Researcher: Which surface of the target does this binder cover? The target is the flagellar biosynthesis protein FlgN from bacteria, possibly a single domain of it, and the binder is a 65-residue miniprotein.
Target sequence: MNTQTAVTKHNTAAEKTSMPSGEAFPLPLILDILKRQIAISGGFLAILEAEKEALIRMDVNSLISLTRKKEQELTKIAQLDHSLQEVARRILAWDENSRQRIIKLAELIPFMTREQTLTVKKYRDQLASLREKISSNNLINKSFASATLGYINDAISLICGEITATPLYSSRSLRTKSSSGPALMSREV
Starting binder sequence: MSSSRDEEEIAEKLVAYIRFLLRSLKTNDPAVQEAIELLKSKDPKERARSLRKVYYQLPYVLPRR

The predicted pose of the binder on its target:
């Protein structure tokens, strides 16, 4: 406990101006939402790492399961984002800027003490770091999938050309030779 | 005996993997769809032998990051 009592008085005055009746600080609610977002985001990052491993192994069953998990976790994240926005809009209800725009946590700082601001900023920075890692790993996995598909397509085109050039299976190979697919596939972008 | 069945199993895995990748990337690439159909219409024995080569080379030729 320090001289933040004076700052708290000043914040209390601003909070009285903007607060719903009877409630001083919804900080515990805000922190709970941020903690849940951090936990779910950490779990989502682990899912992306498992997805990378499953892509390497060509483990389709795991990939399908992980895709379903990703969708479920993204829904939870969206619900928490929405909850945080609703809390923020209530705090800013007297302010025109609260009308259905994306509200940043920084806009709530005037209603917080210095100690509360440091705590919220710490969680915000943790979440931003996790979201950056999620974005980076998702891009890596998407790029891996795209490159893998390109390699497989090129390899299949080469194999199809080898089969049609081999007379050993002439009765069926001759019939598939009319496809000329390898050349057409190599031009596809 | 078991090698022929193993080769067909690898081909089936590769087709399922390709279809997953197409769905995941939300692409409807006609050339890749044609490649899948050509793969299905070829001699299963030769297809499986050649695809085993692709299947086991994949981890070594793909970009890492």
């Amino acid at each position: 406990m320090n001289t933040q009592t004076a700052v708290t008085k000043h914040n209390t005055a601003a909070e009285k101006t903007s607060m719903p009746s009877g409630e001083a600080f919804p900080l515990p609610l805000i922190l709970d939402i941020l903690k849940r977002q951090i936990a779910i985001s950490g779990g989502f990052l682990a899912i992306l790492e498992a997805e990378k491993e499953a892509l390497i192994r060509m483990d389709v069953n795991s990939l399908i399961s992980l895709t379903r998990k990703k969708e479920q976790e993204l829904t939870k994240i969206a619900q928490l984002d929405h909850s945080l926005q609703e809390v923020a809009r209530r705090i800013l209800a007297w302010d025109e800027n609260s009308r259905q725009r994306i509200i940043k946590l920084a806009e709530l700082i005037p209603f917080m003490t210095r100690e509360q601001t440091l705590t919220v900023k710490k969680y915000r920075d943790q979440l931003a770091s996790l979201r950056e890692k999620i974005s980076s790993n998702n891009l890596i996995n998407k790029s891996f999938a795209s490159a893998t598909l390109g390699y497989i397509n090129d390899a299949i085109s080469l194999i199809c050309g080898e089969i049609t050039a081999t007379p050993l299976y002439s009765s069926r190979s001759l019939r598939t030779k009319s496809s000329s697919g390898p050349a057409l596939m190599s031009r596809e972008v | 005996m078991s090698s022929s069945r193993d080769e067909e199993e690898i081909a089936e895995k590769l087709v399922a993997y390709i279809r997953f990748l197409l769905r995941s990337l939300k692409t409807n690439d006609p050339a890749v769809q044609e490649a899948i159909e050509l793969l299905k219409s070829k001699d299963p024995k030769e297809r499986a032998r050649s695809l085993r080569k692709v299947y086991y080379q994949l981890p070594y030729v793909l970009p890492r990051r």

Modeller: It covers a mostly greasy surface built from two helical stretches of FlgN. One runs from Glu51 to Lys70, broken by a loop at Met58, and offers Leu55, Val60, Leu63 and Ile64. The other runs from Ile140 to Thr164 and offers Phe144, Ala145, Leu149, Ile152, Ile156, Ile159, Cys160 and Ile163. Charged groups such as Glu51, Lys52 and Lys142 sit among them. The binder answers with three helices: Tyr17, Phe20, Leu21 and Leu25 from helix 1, Val32, Ala35 and Leu38 from helix 2, and Ser50, Val54, Tyr55 and Leu58 from helix 3. All of this is computed, not measured: both the structures and the verdicts on binding come from a model's scoring of the interface.

Researcher: Take a double mutant first, Tyr55 to Glu with Arg65 to Tyr. In the starting design, which is the first baseline, Tyr55 on helix 3 rests against the target's Met58, and Arg65 at the chain's end only grazes Lys52. Is the mutant a stronger binder than the baseline, or a weaker one?

Modeller: A much weaker one, by prediction, so the baseline stands. The model no longer places the binder reliably, so the new contacts can't be read. Glu55 would set a negative charge where an aromatic ring met greasy Met58, which may be part of the trouble, but the pair doesn't show which substitution matters more.

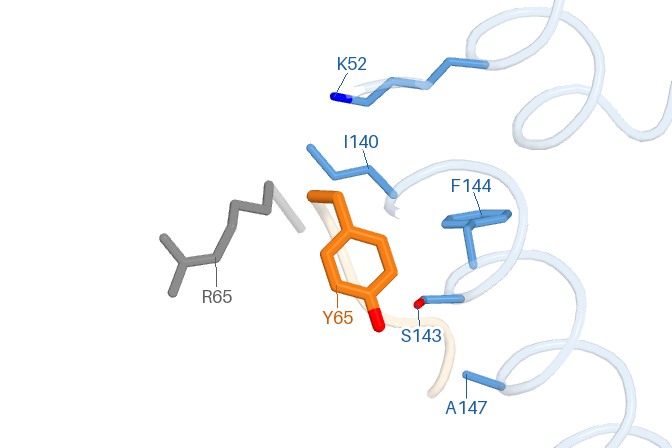
Close-up of Arg65 to Tyr, with the old side chain in gray, the new one in orange and the target's Lys52, Ile140, Ser143, Phe144 and Ala147 in blue. The close-ups each come from a single predicted structure, whose polar contacts are dashed; the text counts only contacts that most of the models share.

Researcher: Next, Ser24 to Tyr with Glu46 to Leu. Ser24 is on helix 1 and Glu46 on helix 3, and neither has a lasting contact with FlgN. Could this pair weaken the interaction?

Modeller: Unlikely; the prediction is that it strengthens it, so both substitutions join the baseline. Tyr24 now hydrogen-bonds to the target's Glu51 and lies against Glu51, Lys142 and Ala145, while its backbone hydrogen-bonds to Lys142. Leu46 meets Ile163. The binder also shifts: Gln57 gains Tyr151, and Leu22 loses Leu149. Tyrosine plausibly suits a spot that mixes charged and greasy groups, and leucine suits an isoleucine, but the gain belongs to the pair.

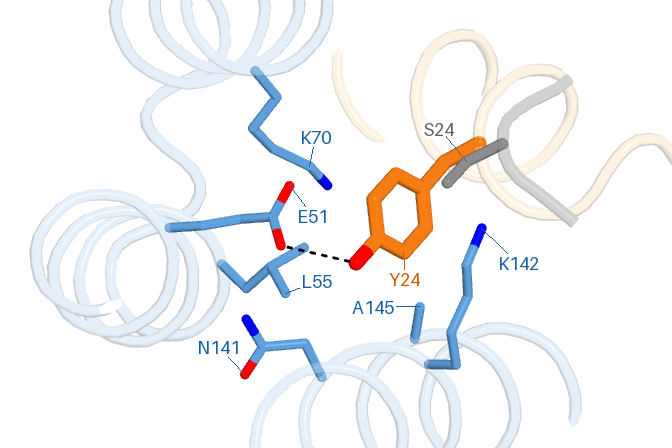
Close-up of Ser24 to Tyr beside the target's Glu51, Leu55, Lys70, Asn141, Lys142 and Ala145.

Researcher: Now Val61 to Ser, near the end of helix 3. Val61 touches the target's Tyr151. Where does this mutant land relative to the new baseline?

Modeller: On par, as far as the model can tell, and the baseline is unchanged. Ser61 has no lasting contact with the target, so the touch on Tyr151 is gone. Since losing it costs nothing noticeable, that contact probably adds little to the predicted binding.

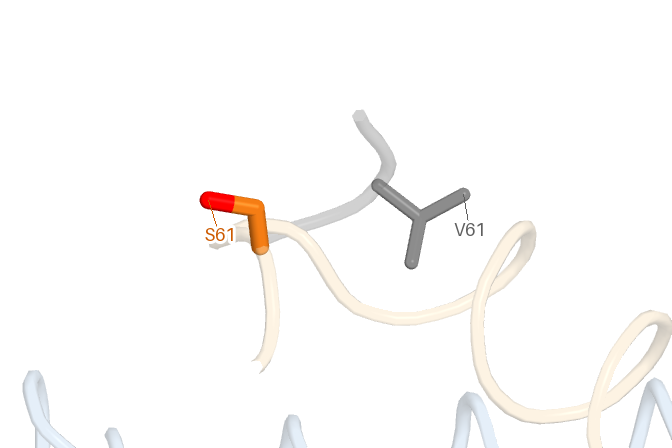
Close-up of Val61 to Ser, with the old binder laid onto the new pose and no target residue near enough to be drawn.

Researcher: Tyr17 to Phe removes a single hydroxyl from helix 1. Tyr17 hydrogen-bonds to the backbone of the target's Leu55 and sits against Leu55, Met58, Val60, Leu63 and Thr148. Does the substitution help or hurt?

Modeller: Neither, really, in the prediction; the baseline keeps its tyrosine. Phe17 loses the hydrogen bond and the contact with Leu55, and the binder shifts, yet the ring still meets Met58, Val60, Leu63 and Thr148. The likely reading is that the greasy contacts of the ring count for more here than the hydroxyl does.

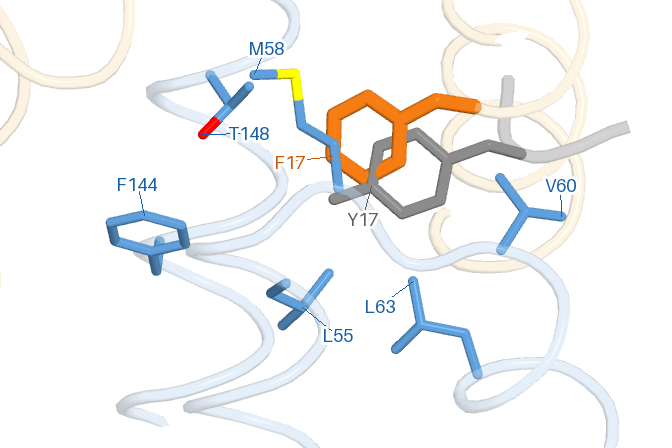
Close-up of Tyr17 to Phe beside the target's Leu55, Met58, Val60, Leu63, Phe144 and Thr148.

Researcher: Another pair: Glu34 to Thr on helix 2 and Arg49 to Ser on helix 3. Glu34 leans on the target's Cys160, and Arg49 lightly brushes Ile159, Glu162 and Ile163. Is this mutant a gain or a loss for binding?

Modeller: Neither one, by the model's estimate, and it isn't carried forward. Thr34 keeps only a faint touch on Cys160, and Ser49 only a faint one on Ile159. Both old side chains are charged and face mostly greasy residues, so they were probably contributing little, though a pair could also hide two small effects that cancel.

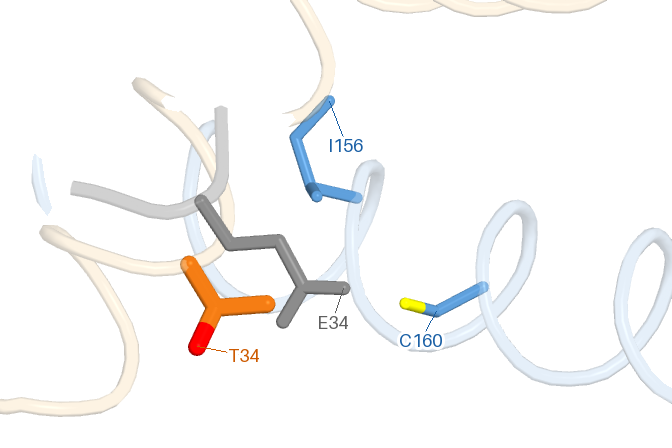
Close-up of Glu34 to Thr beside the target's Ile156 and Cys160.

Researcher: Leu21 to His goes into the middle of helix 1, where Leu21 packs against the target's Ala145, Thr148 and Leu149. Which describes the mutant better, a stronger binder than the baseline or a weaker one?

Modeller: A far weaker one, the model predicts, so Leu21 stays. His21 still reaches the same three residues, but the binder shifts around it. Tyr17 loses Leu55, Tyr24 loses its backbone hydrogen bond to Lys142, and Gln57 loses Tyr151. A polar ring is probably a poor match for so greasy a spot, even when it touches the same neighbors.

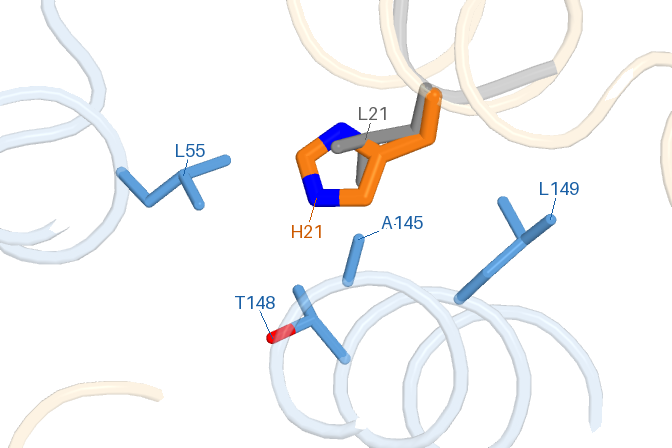
Close-up of Leu21 to His, with the old binder laid onto the new pose, beside the target's Leu55, Ala145, Thr148 and Leu149.

Researcher: Ala16 to Glu and Leu22 to Val, both on helix 1. Ala16 sits against the target's Val60, and Leu22 makes only slight contact with Leu149. Could this double mutant weaken the interaction?

Modeller: Unlikely; it is expected to stay similar, and the baseline doesn't change. Glu16 now just grazes Val60, and Val22 touches Leu149 as lightly as leucine did. Valine keeps the greasy character at 22, and position 16 seems to put up with a charge, at least in this combination.

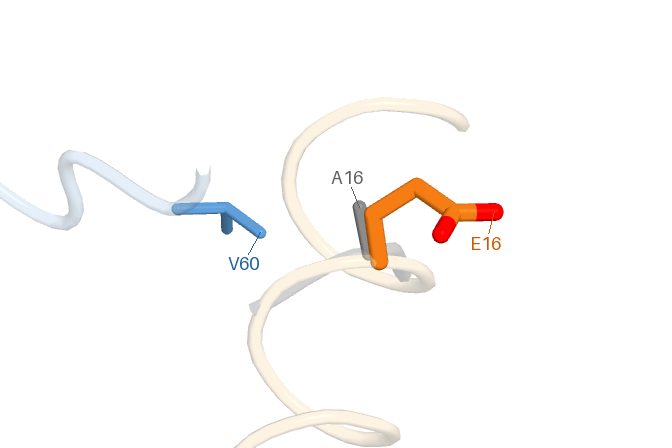
Close-up of Ala16 to Glu beside the target's Val60.

Researcher: Back to position 21, this time with Leu21 to Ile. The leucine still packs against the target's Ala145, Thr148 and Leu149. Where does this mutant land relative to the baseline?

Modeller: Above it, according to the prediction, so Ile21 joins Tyr24 and Leu46 in the baseline. Ile21 meets the same three residues, while the binder shifts. Leu22 gains Leu149, Ile36 gains Ile156 and Leu39 gains Cys160; Ala16 loses Val60, and Leu25 and Val32 both lose Leu149. Isoleucine is as greasy as leucine and differs only in shape, so a better fit is possible, but the mixed contact changes don't settle it.

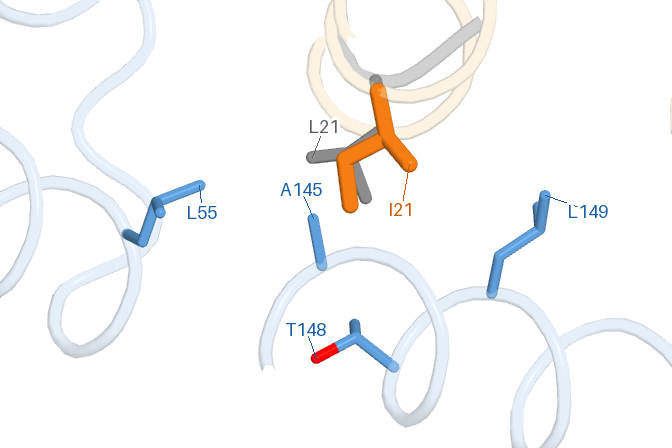
Close-up of Leu21 to Ile beside the target's Leu55, Ala145, Thr148 and Leu149.

Researcher: Would the same kind of swap on helix 3, Leu58 to Ile, together with Tyr56 to Met, help or hurt? Leu58 packs against the target's Met58, Thr148, Tyr151 and Ile152, while Tyr56 has no lasting contact.

Modeller: Hurt, by prediction, and the baseline stays put. Ile58 keeps Met58, Tyr151 and Ile152 but loses Thr148, and Met56 still has no lasting contact. Elsewhere, Val54 gains Ala155, while Ile36 loses Ile156 and Gln57 loses its hydrogen bond to Tyr151. The change of shape at 58 may fit less well, but Tyr56 changed too, so the cause stays open.

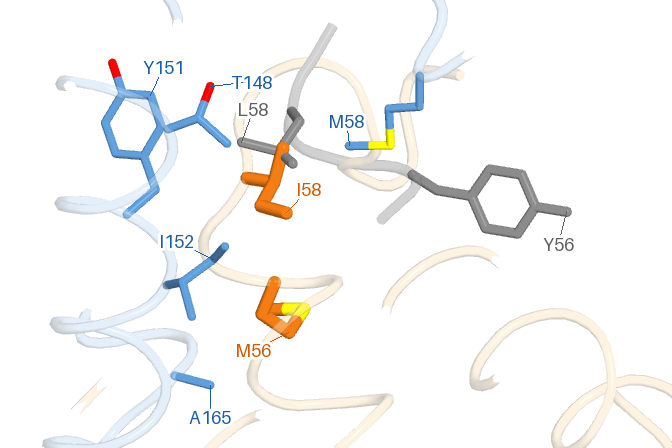
Close-up of Leu58 to Ile and Tyr56 to Met beside the target's Met58, Thr148, Tyr151, Ile152 and Ala165.

Researcher: Glu12 to Arg on helix 1, with Thr27 to Ile in the loop that follows it. Glu12 has no lasting contact, and Thr27 just brushes the target's Leu149. A gain or a loss?

Modeller: A loss, the model suggests, so neither substitution is kept. Arg12 stays clear of the target, and Ile27 brushes Leu149 much as threonine did. The changes lie elsewhere: Ala16 gains Val60, Val32 gains Leu149 and Ala35 gains Ile156, while Ile36 loses Ile156 and Leu39 loses both Cys160 and Ile163. Weaker packing by Leu39 may matter, but the contacts don't say which substitution is behind it.

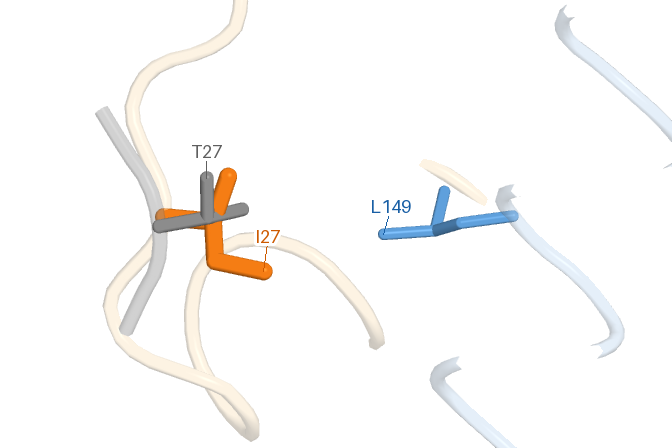
Close-up of Thr27 to Ile beside the target's Leu149.

Researcher: Lys45 to Glu reverses a charge at the start of helix 3, where Lys45 has no lasting contact with FlgN. Is the mutant a stronger binder than the baseline, or a weaker one?

Modeller: A weaker one, in the model's view, and Lys45 remains. Glu45 makes no lasting contact either, but the binder shifts and the previous mutant's pattern returns: Ala16, Val32 and Ala35 gain Val60, Leu149 and Ile156, while Ile36 loses Ile156 and Leu39 loses Cys160 and Ile163. The reversed charge probably acts indirectly, though by what route isn't clear.

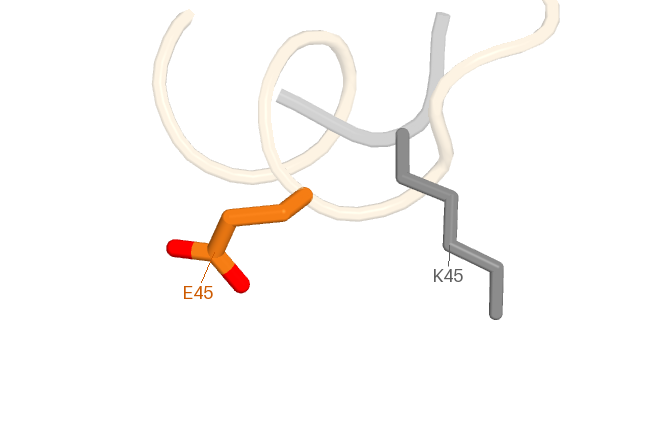
Close-up of Lys45 to Glu, with no target residue near enough to be drawn.

Researcher: Asp6 to Arg is another charge reversal, near the start of helix 1. Asp6 has no lasting contact with the target. Could it weaken the interaction?

Modeller: Yes, it likely does, so the baseline keeps Asp6. Arg6 has no lasting contact either, and no other contact changes, so the interface offers no explanation for the drop.

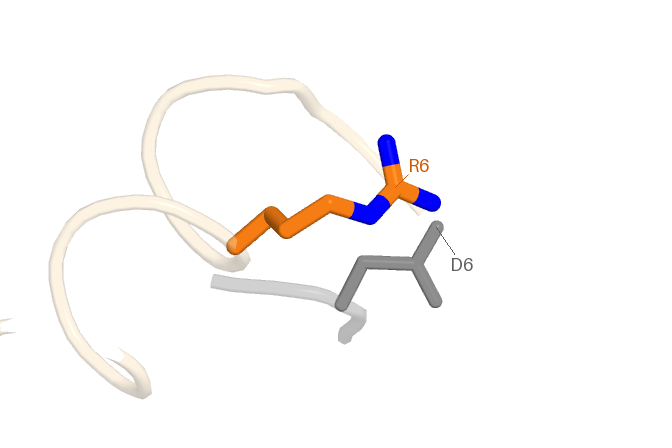
Close-up of Asp6 to Arg, with no target residue near enough to be drawn.

Researcher: Close by, Ser4 to Glu adds a negative charge. Ser4 doesn't hold on to any target residue. Where does this mutant land?

Modeller: On par with the baseline, by prediction, and it isn't adopted. Glu4 finds no lasting partner on FlgN. The one difference is that Ala16 gains Val60, which evidently isn't enough to move the estimate.

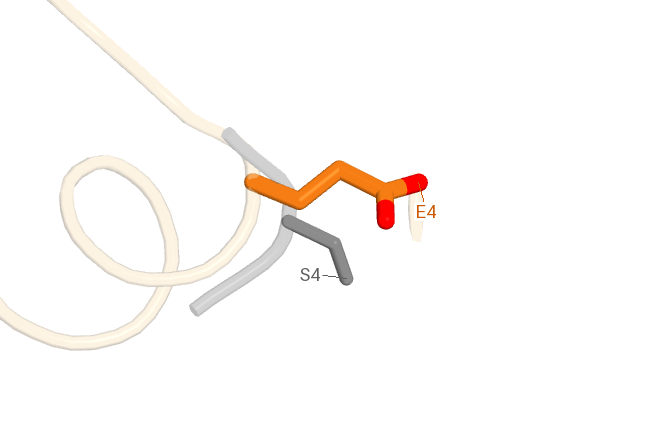
Close-up of Ser4 to Glu, with no target residue near enough to be drawn.

Researcher: Leu39 to Pro falls within helix 2. Leu39 packs against the target's Ile159, Cys160 and Ile163. Help or hurt?

Modeller: Hurt, the prediction says, and Leu39 stays. Pro39 has no lasting contact, so all three partners are lost. Ile21 also loses Thr148 and Leu51 loses Ile156, while Leu25 gains Leu149 and Val54 gains Ala155. Proline is smaller than leucine and tends to disrupt helices, so both the missing side chain and a disturbed helix could contribute.

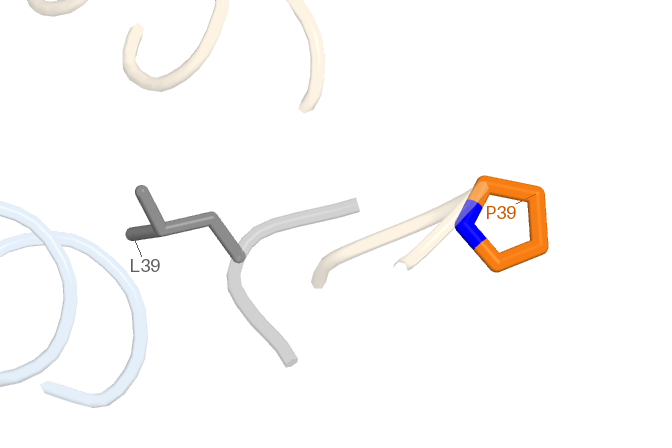
Close-up of Leu39 to Pro, with the old binder laid onto the new pose and no target residue near enough to be drawn.

Researcher: Tyr24 to Gln tests one of the carried substitutions by itself. Tyr24 hydrogen-bonds to the target's Glu51, packs against Glu51, Lys142 and Ala145, and has its backbone hydrogen bond to Lys142. A gain or a loss?

Modeller: A large loss, by prediction, so Tyr24 remains. Gln24 only skims Glu51 and Leu184, and both hydrogen bonds disappear. Leu25 also loses Lys142, while Ala16 gains Val60. Glutamine is polar but has no aromatic ring, so the ring's broad contact is probably much of what tyrosine brings here.

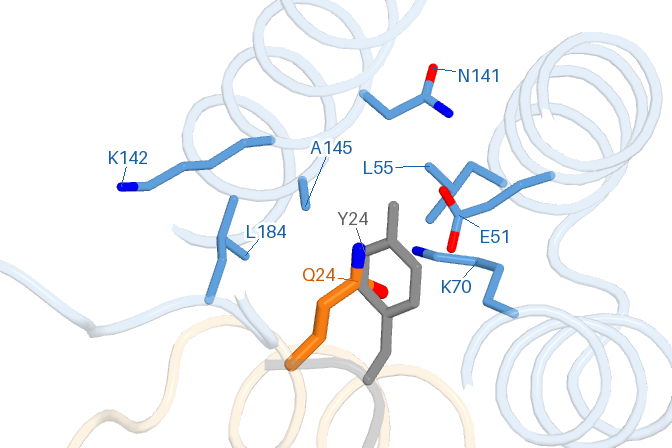
Close-up of Tyr24 to Gln beside the target's Glu51, Leu55, Lys70, Asn141, Lys142, Ala145 and Leu184.

Researcher: Right beside it, Arg23 to His. Arg23 has no lasting contact with the target. Is the mutant a stronger binder or a weaker one?

Modeller: A weaker one, the model expects, and Arg23 is kept. His23 doesn't gain a lasting contact, but the binder shifts in the way seen with Lys45 to Glu, and Leu39 again loses Cys160 and Ile163. Histidine carries less positive charge than arginine, which may matter, but the contacts don't show how.

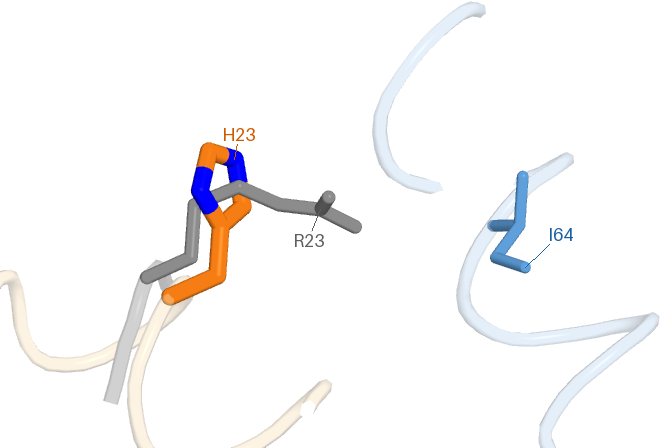
Close-up of Arg23 to His beside the target's Ile64.

Researcher: Last, Tyr17 to Leu with Leu22 to Phe. Tyr17 hydrogen-bonds to the backbone of the target's Leu55 and packs against Met58, Val60, Leu63 and Thr148; Leu22 packs against Leu149. Could this pair weaken the interaction?

Modeller: Yes, and by a wide margin in the prediction, so the baseline stands. Leu17 keeps Met58 and Val60 but loses Leu63, Thr148 and the hydrogen bond. Phe22 still meets Leu149. The binder shifts, and Tyr24 loses its backbone hydrogen bond to Lys142, Ile36 loses Ile156 and Leu39 loses Cys160. Losing the aromatic ring at 17 is a plausible cause, since phenylalanine was tolerated there earlier, but the larger ring at 22 can't be ruled out.

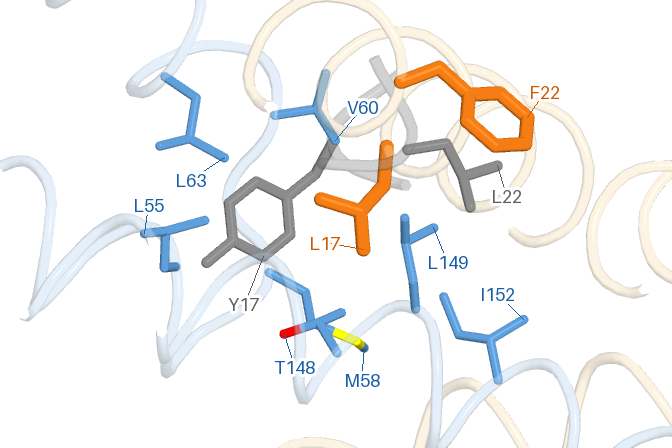
Close-up of Tyr17 to Leu and Leu22 to Phe beside the target's Leu55, Met58, Val60, Leu63, Thr148, Leu149 and Ile152.

Researcher: Which design ends up best overall?

Modeller: The one carrying Ser24 to Tyr, Glu46 to Leu and Leu21 to Ile. It is predicted to bind far more strongly than the starting design, with a confidently modelled interface, though whether it really binds is unknown.
Final binder sequence: MSSSRDEEEIAEKLVAYIRFILRYLKTNDPAVQEAIELLKSKDPKLRARSLRKVYYQLPYVLPRR

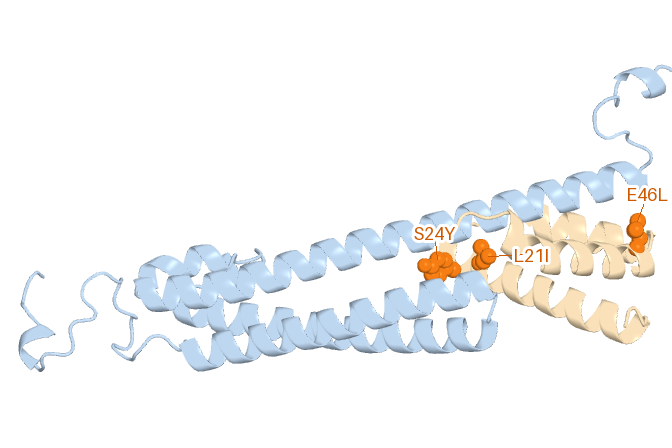
The whole final complex, with the target in pale blue, the binder in pale orange and the side chains that differ from the start shown as orange spheres.

Researcher: So what does this target want from a binder?

Modeller: The predictions favor a greasy face on helix 1 with aromatic residues at two places. Position 24 wants tyrosine, which meets Glu51, Lys142 and Ala145; glutamine there is predicted to be much worse. Position 17 seems to want a ring against Met58, Val60, Leu63 and Thr148, with or without the hydroxyl; leucine fared badly, but only alongside a change at 22. Position 21 wants a greasy, branched side chain against Ala145, Thr148 and Leu149, isoleucine over leucine, and not histidine.

On the other helices, Leu39 should stay to cover Ile159, Cys160 and Ile163, and proline is best avoided there. Leucine at 46 suits Ile163, though its share of the gain was never separated from Tyr24's. Leu58 and Tyr55 look worth keeping, with the same caution, since each was changed only as part of a pair; a negative charge at 55, facing Met58, is a risk. Position 61 is freer, as serine did as well as valine.

Finally, residues that don't touch the target aren't automatically free to change. Altering the charge at Asp6, Arg23 or Lys45 is predicted to weaken binding, while adding one at Ser4 makes no real difference.